The target was a SnoaL-like domain-containing protein from a Deltaproteobacteria bacterium.

Target sequence: MVPARSSTREPAMKQNDTSERNKAIVRALYEAYNRRDYEAAFAHKAEDYTIEVTGTSWVSGRFQGRDYVRHELLPRVFPEGVTFRLRNLVAEGDVVMAEWENEAHRGGSVYRGRAVEVFEFDGDKIKRVRAYVDPAPQMAFFGEQPPASR

Starting nanobody (VHH), numbered sequentially along the chain: QVQLQESGGGLVQAGGSLRLSCAASGRTDNLNTMGWFRQAPGKEREFVTAIRWSDGLTNYADSVKGRFTISRDNAKNTAYLQMNSLKPEDTAVYYCAGQLFGFRLREGYIDYWGQGTQVTVSS

Co-folded model of the target and the binder:
């Protein structure tokens, strides 16, 4: 009677190929953000994907929809773009975890954040994202309410 | 757009209870926070309570803490306000409010308002 290690050879190989594909997608996503290529940055996000951002600032909460996040949320949060510096990227199956620092300019001020972002895949599409953002610089910079849009 | 429908207002004696409901309909996918404001005659509208839709985080005005409880039913897109130990100073029109961004409700940032429901607390 032979246990699990020998029986996982095929899933482990497919799982390894899946993990490397998923990491490549996420790495390319940050590179696209850094060059302001939002078509590429959102190319692998599911139409109905969700993102949850920790904290209690106005940029925190749960947001749904690739097109909403790309066209409504992102320009309000980072009107002058955002640059990521990836520190660590690890994957297991359909999950990728990315540790990064970011920088964004906003009206002459500079935001510097750090986070771990968790990506959950469905096939080659990102279905759910959770951003565990350092809350202190987030609140200090963004505050409780968005800038007056009116 | 989003429509907010309040219900549950009325006349009650001091010390009594009422429960308000606010049902959200329309494009509610990204409604982040719901809650209530109230306005007594001749006064400015003031914050009462809020609940964040995703995780149920709540906030209360000091004047209602311990007496009012906000809750939510995400499946029905409905928020509930249980008002206990009501006092004459709770008499007001209660407005349901919805906000797309941020947790703390502030009147200038409210995206959607209900029509209001009258709560009258008699002595």
């Amino acid at each position: 009677m032979v246990p699990a290690r020998s029986s996982t050879r095929e899933p482990a190989m497919k799982q390894n190929d899946t993990s490397e594909r998923n990491k490549a997608i996420v790495r390319a996503l940050y590179e696209a953000y850094n060059r302001r290529d939002y078509e590429a940055a959102f190319a692998h996000k599911a139409e109905d994907y969700t993102i949850e951002v920790t904290g209690t600032s106005w940029v925190s909460g749960r947001f749904q929809g690739r097109d909403y996040v790309r066209h409504e949320l992102l320009p309000r949060v980072f009107p002058e773009g955002v640059t990521f510096r990836l520190r660590n990227l690890v994957a297991e199956g359909d999950v990728v975890m990315a540790e990064w620092e970011n920088e964004a300019h906003r009206g002459g001020s500079v935001y510097r954040g750090r986070a771990v972002e968790v990506f959950e895949f469905d096939g080659d599409k990102i279905k759910r994202v959770r951003a565990y953002v350092d809350p202190a610089p987030q609140m200090a910079f963004f505050g409780e309410q968005p800038p007056a849009s009116r | 757009q989003v429509q907010l429908q309040e219900s549950g207002g009325g006349l009650v004696q001091a010390g009594g209870s009422l429960r308000l409901s606010c049902a959200a309909s329309g494009r509610t996918d990204n409604l982040n926070t719901m809650g209530w404001f109230r306005q007594a005659p001749g006064k400015e509208r003031e914050f009462v309570t809020a609940i964040r839709w995703s995780d149920g985080l709540t906030n209360y005005a000091d004047s209602v803490k311990g007496r009012f409880t906000i809750s939510r039913d995400n499946a029905k897109n409905t928020a509930y306000l249980q008002m206990n130990s009501l006092k004459p100073e709770d008499t007001a029109v209660y407005y349901c409010a919805g906000q797309l961004f941020g947790f703390r409700l502030r009147e200038g940032y409210i995206d959607y308002w209900g029509q209001g429901t009258q709560v009258t607390v008699s002595s």

All structures and outcomes described here were predicted by modelling, and none was tested in the laboratory.

## Mutant 1: S54T

The CDR2 mutation S54T lowered predicted affinity relative to the starting nanobody. The original serine lay against R62, in a strand of the target. With threonine, the complex could not be modelled with confidence, so no new contacts could be assigned. Threonine keeps the hydroxyl but adds a methyl branch next to the backbone, which may have been awkward to accommodate here. The starting design was retained.

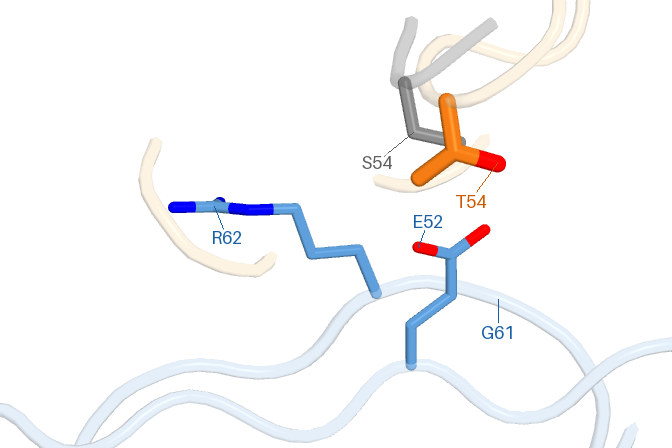
S54T beside target residues E52, G61 and R62, with the old side chain in gray, the new one in orange and the target's residues in blue. Each close-up shows one of several predicted models, with close polar atoms joined by dashes; the description keeps to bonds found in a majority of the models.

## Mutant 2: Y109L

Y109L, in CDR3, was inferior to the starting design by the score. The tyrosine had rested against Q145 and P146 in a loop of the target, whereas the leucine mutant gave no reliable binding arrangement. Aromatic rings often stack well on proline, and leucine may have lacked the reach and flat face needed to cover this loop. Y109 was kept.

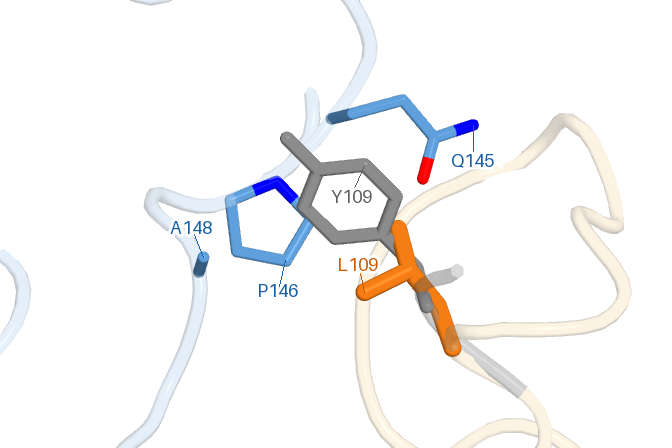
Y109L with target residues Q145, P146 and A148.

## Mutant 3: S54F

With S54F in CDR2, predicted affinity rose sharply. Serine had contacted only the target's R62, but phenylalanine also reached E52 and G61. A flat ring can lie over a glycine, which leaves the strand backbone exposed, and against the hydrocarbon portions of glutamate and arginine side chains. Given the result with threonine, the gain probably came from the shape and reach of the ring, since a little extra bulk had not helped. This mutant became the best design so far.

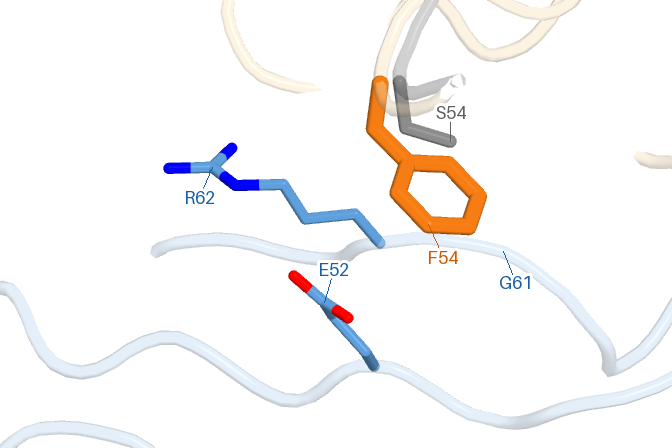
S54F with target residues E52, G61 and R62.

## Mutant 4: R106K

Predicted affinity increased when the CDR3 mutation R106K was added to the S54F design. In that background, the arginine formed a salt bridge with the target's E144 and lay against Q145. Lysine preserved the positive charge and the Q145 contact, but not the salt bridge. The contacts therefore did not explain the improvement, although they suggested that this particular ion pair was dispensable. K106 was carried forward with F54.

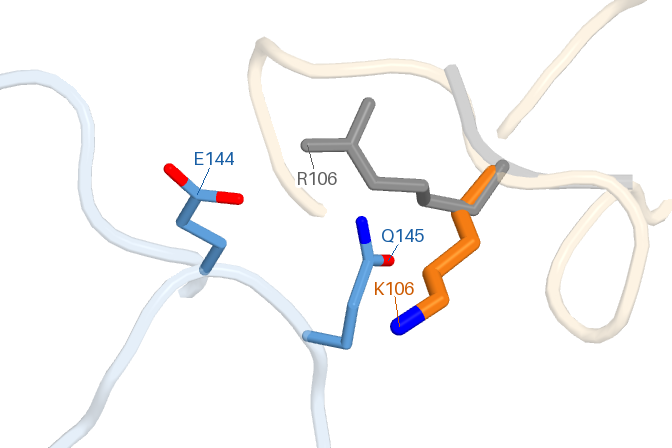
R106K with target residues E144 and Q145.

## Mutant 5: N32Q

N32Q, in CDR1, was computed to be favorable against the best design so far. Asparagine had only grazed the target's S60, G61 and R62. Glutamine made a hydrogen bond to the backbone of R62 and packed against F63. Both side chains end in an amide, so the extra methylene probably supplied the length needed to bring that group to the target strand. The best design so far now carried N32Q, S54F and R106K.

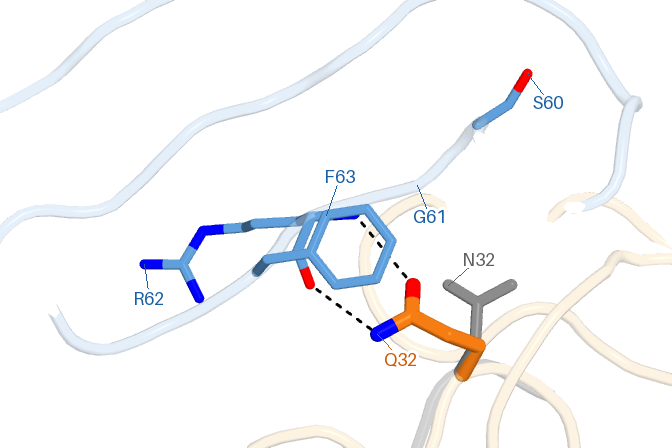
N32Q with target residues S60, G61, R62 and F63.

## Mutant 6: G102D

G102D in CDR3 caused predicted affinity to fall steeply. The glycine sat at the edge of contact with S57, W58 and E144 in the target's loops, and the aspartate mutant yielded no dependable model of the complex. Repulsion from the target's E144 was one possible cause, but adding any side chain might also have crowded the site or restricted the CDR3 backbone. The mutation was discarded.

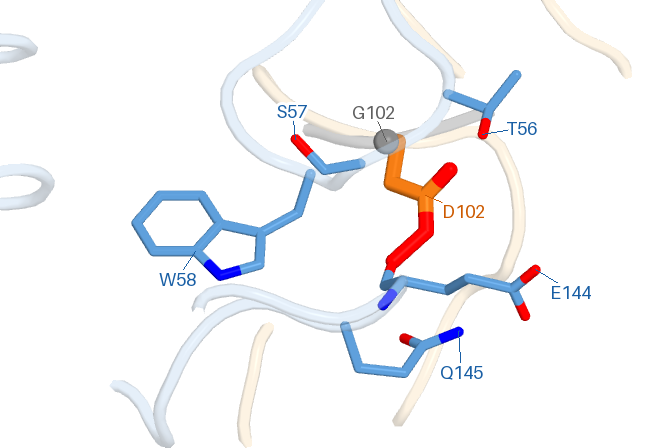
G102D with target residues T56, S57, W58, E144 and Q145.

## Mutant 7: L57Y

The CDR2 mutant L57Y had lower predicted affinity than the best design so far. Leucine made only glancing contact with the target's T56, and tyrosine formed no consistent contact with the target. The larger ring thus found no useful surface at this peripheral position, though so small a change in contacts did not clearly account for the decline. L57 stayed in place.

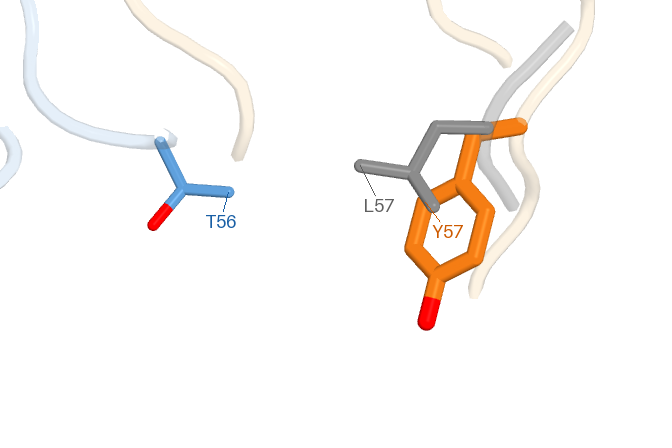
L57Y with target residue T56.

## Mutant 8: F103G

F103G, in CDR3, was computed to be strongly unfavorable. Phenylalanine had packed against the target's T56. In the mutant, binder residues G103 and G102 formed backbone-to-backbone hydrogen bonds with the target's S57 and W58, respectively. Meanwhile, the binder's Q99 lost its hydrogen bond to the target's Q145, and its F101 lost contact with the target's F63. Removing the ring appeared to let CDR3 settle differently, and the new backbone bonds did not make up for what was lost. F103 was retained.

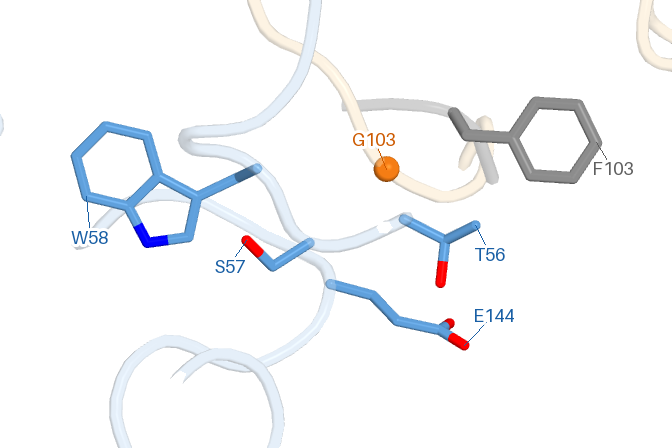
F103G with target residues T56, S57, W58 and E144.

## Mutant 9: G102Y

Predicted affinity was much lower for the CDR3 mutation G102Y. Whereas glycine had merely brushed the target's S57, W58 and E144, tyrosine packed against E144 and Q145 and hydrogen-bonded to Q145. However, the binder's Q99 no longer bonded to that glutamine, and its F101 came away from the target's F63 and P146. The new side chain seemed to gain its own contacts by displacing those of its neighbors. The best design so far was unchanged.

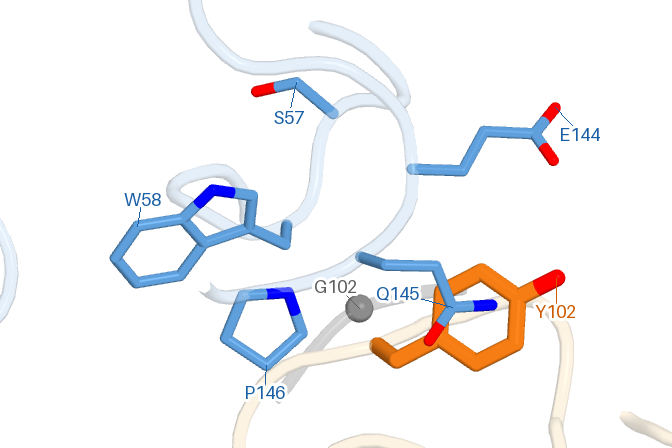
G102Y with target residues S57, W58, E144, Q145 and P146.

## Mutant 10: G102R

Placing arginine at the same position, G102R, decreased predicted affinity markedly. The light contacts of glycine gave way to a complex whose arrangement was uncertain. A positive charge might have complemented the target's E144, yet both charges had now been strongly disfavored here. This pointed to limited space or backbone geometry more than to electrostatics. The mutation was not adopted.

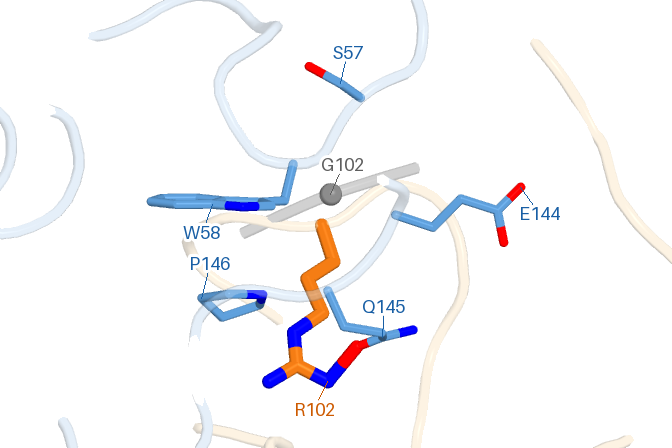
G102R with target residues S57, W58, E144, Q145 and P146.

## Mutant 11: L105D

L105D in CDR3 was far inferior to the best design so far by the score. Leucine had only skimmed the target's Q145, and aspartate made no persistent target contact. The main changes lay elsewhere: binder residues Q99, F101 and F103 lost their interactions with the target's Q145, P146 and T56, respectively. In exchange, the binder's R104 packed against Q145 and its Y109 hydrogen-bonded to it. Leucine may therefore have supported the shape of CDR3 in a way that a short, charged side chain could not. L105 was kept.

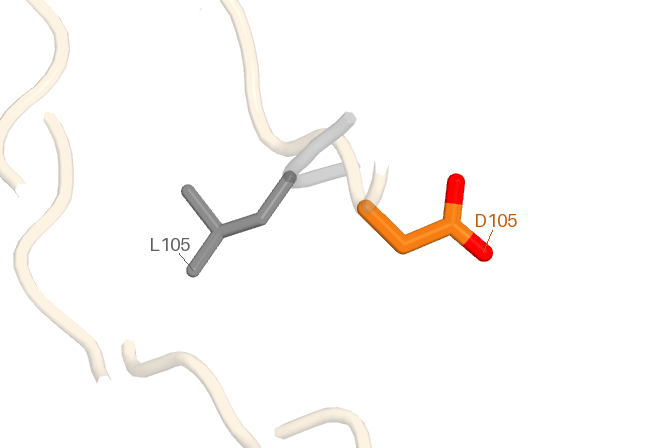
L105D, with no target residue near enough to be drawn.

## Mutant 12: G102L

With G102L in CDR3, predicted affinity fell substantially. Glycine had fitted close to the target's S57, W58 and E144, but the leucine mutant could not be placed reliably on the target. Because leucine is neither charged nor aromatic, the result strengthened the inference that the difficulty lay in adding a side chain here. Glycine was retained.

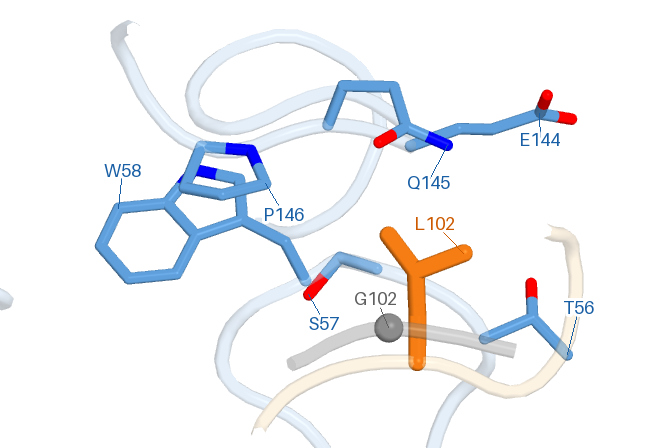
G102L with target residues T56, S57, W58, E144, Q145 and P146.

## Mutant 13: G102F

The CDR3 mutation G102F was computed to be highly unfavorable. In place of glycine's marginal contacts, phenylalanine packed against the target's T56, and the binder's Y109 gained a hydrogen bond to the backbone of the target's P146. As with tyrosine, the binder's Q99 lost its bond to the target's Q145, and its F101 lost contact with the target's F63 and P146. The two rings found different partners but disrupted the same interactions, consistent with a loop that needed glycine's small size or flexibility. This mutant was set aside.

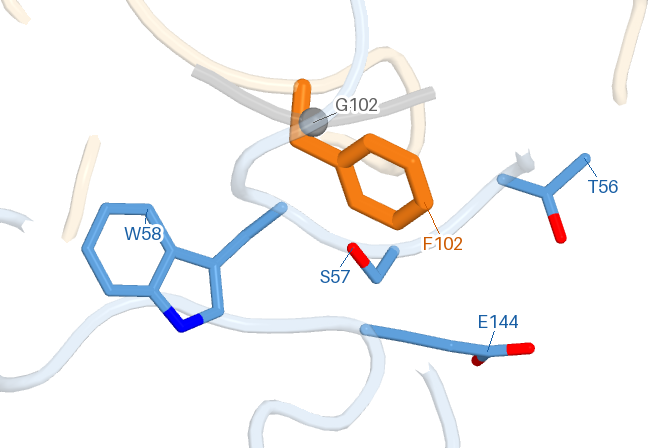
G102F with target residues T56, S57, W58 and E144.

## Mutant 14: F101L

F101L, in CDR3, left predicted affinity essentially unchanged. Phenylalanine occupied a largely hydrophobic site formed by the target's W58, F63, L73, R76 and P146. Leucine kept W58, F63 and P146 but no longer reached the helical residues L73 and R76. The retained nonpolar contacts may therefore have mattered most, and an aromatic ring did not appear essential. With no gain, F101 was kept.

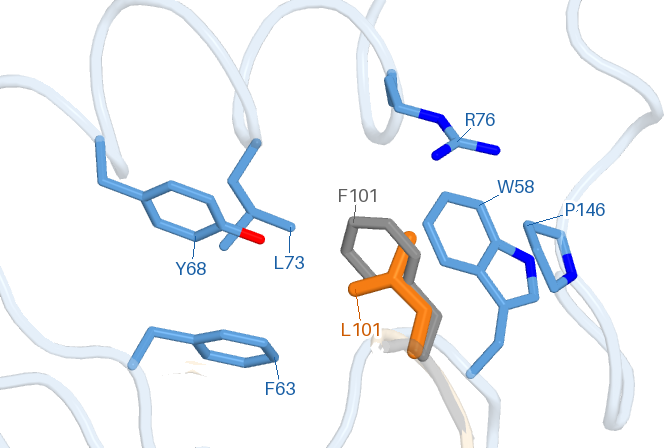
F101L with target residues W58, F63, Y68, L73, R76 and P146.

## Mutant 15: F101Y

F101Y was about level with the best design so far by the score. Tyrosine preserved all of phenylalanine's packing and added a hydrogen bond to the target's Y68. That bond brought no evident benefit, perhaps because it only repaid the cost of taking the hydroxyl out of water. Together with the leucine result, this suggested a site that accepted several bulky, mainly nonpolar side chains. The mutation was not carried forward.

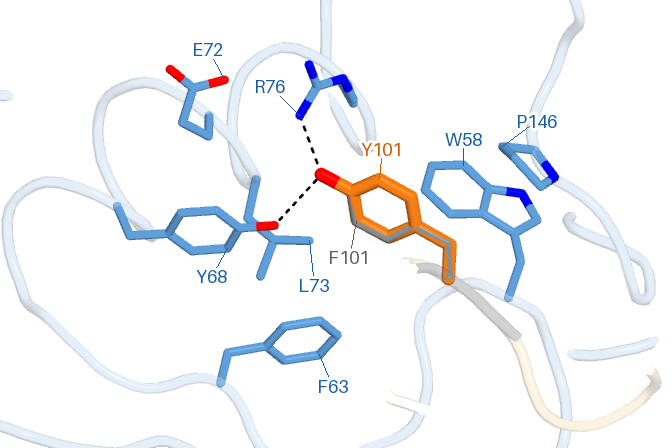
F101Y with target residues W58, F63, Y68, E72, L73, R76 and P146.

## Mutant 16: Q99I

Predicted affinity barely moved with Q99I in CDR3. Glutamine had hydrogen-bonded to the target's Q145, while isoleucine had no stable contact with the target. Binder residues F101 and Y109 also lost their packing on the target's P146. The contacts did not explain the neutral outcome. It did suggest that losing the Q99 bond was not by itself responsible for the large predicted declines at positions 102, 103 and 105. Q99 was retained.

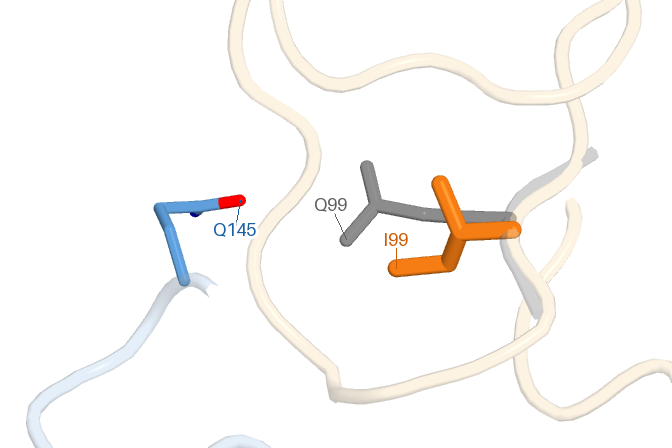
Q99I with target residue Q145.

## Resulting design and target preferences

The best design overall combined N32Q, S54F and R106K. Its predicted affinity was far higher than that of the starting nanobody, and its interface was modelled with confidence.

Final sequence: QVQLQESGGGLVQAGGSLRLSCAASGRTDNLQTMGWFRQAPGKEREFVTAIRWFDGLTNYADSVKGRFTISRDNAKNTAYLQMNSLKPEDTAVYYCAGQLFGFRLKEGYIDYWGQGTQVTVSS

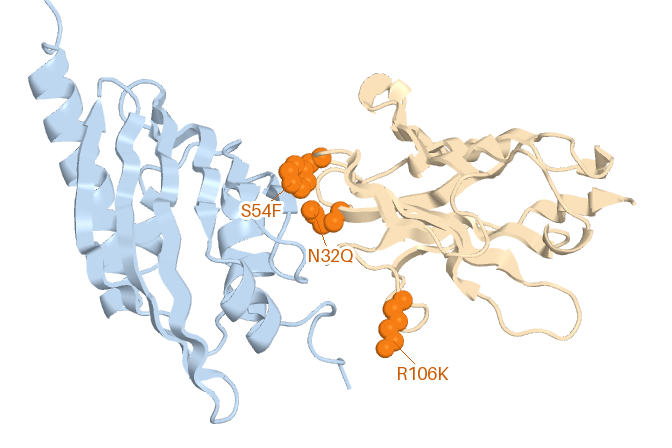
The whole final complex, with the target in pale blue, the binder in pale orange and the side chains that differ from the start as orange spheres.

Along the target's strands, the predictions favored an aromatic ring at binder position 54, covering E52, G61 and R62, and glutamine at position 32, long enough to bond to the R62 backbone. The binder's N30 and R52 made further hydrogen bonds to the target backbone at Q64 and G55, respectively, but were never varied.

In CDR3, the predictions supported a bulky, mainly nonpolar residue at position 101 against the target's W58 and F63, with phenylalanine, leucine and tyrosine about equal. They favored phenylalanine at 103 on the target's T56, and lysine at 106 and tyrosine at 109 along its Q145–P146 segment. The binder's R104, also never varied, supplied a salt bridge to the target's E144.

The predictions argued most strongly against replacing the binder's G102, removing the ring of F103 or putting aspartate in place of L105. They also disfavored threonine at 54, tyrosine at 57 and leucine at 109. Overall, they favored extending CDR1 and CDR2 side chains onto the target's strands while preserving the shape of CDR3, including residues that scarcely touched the target themselves.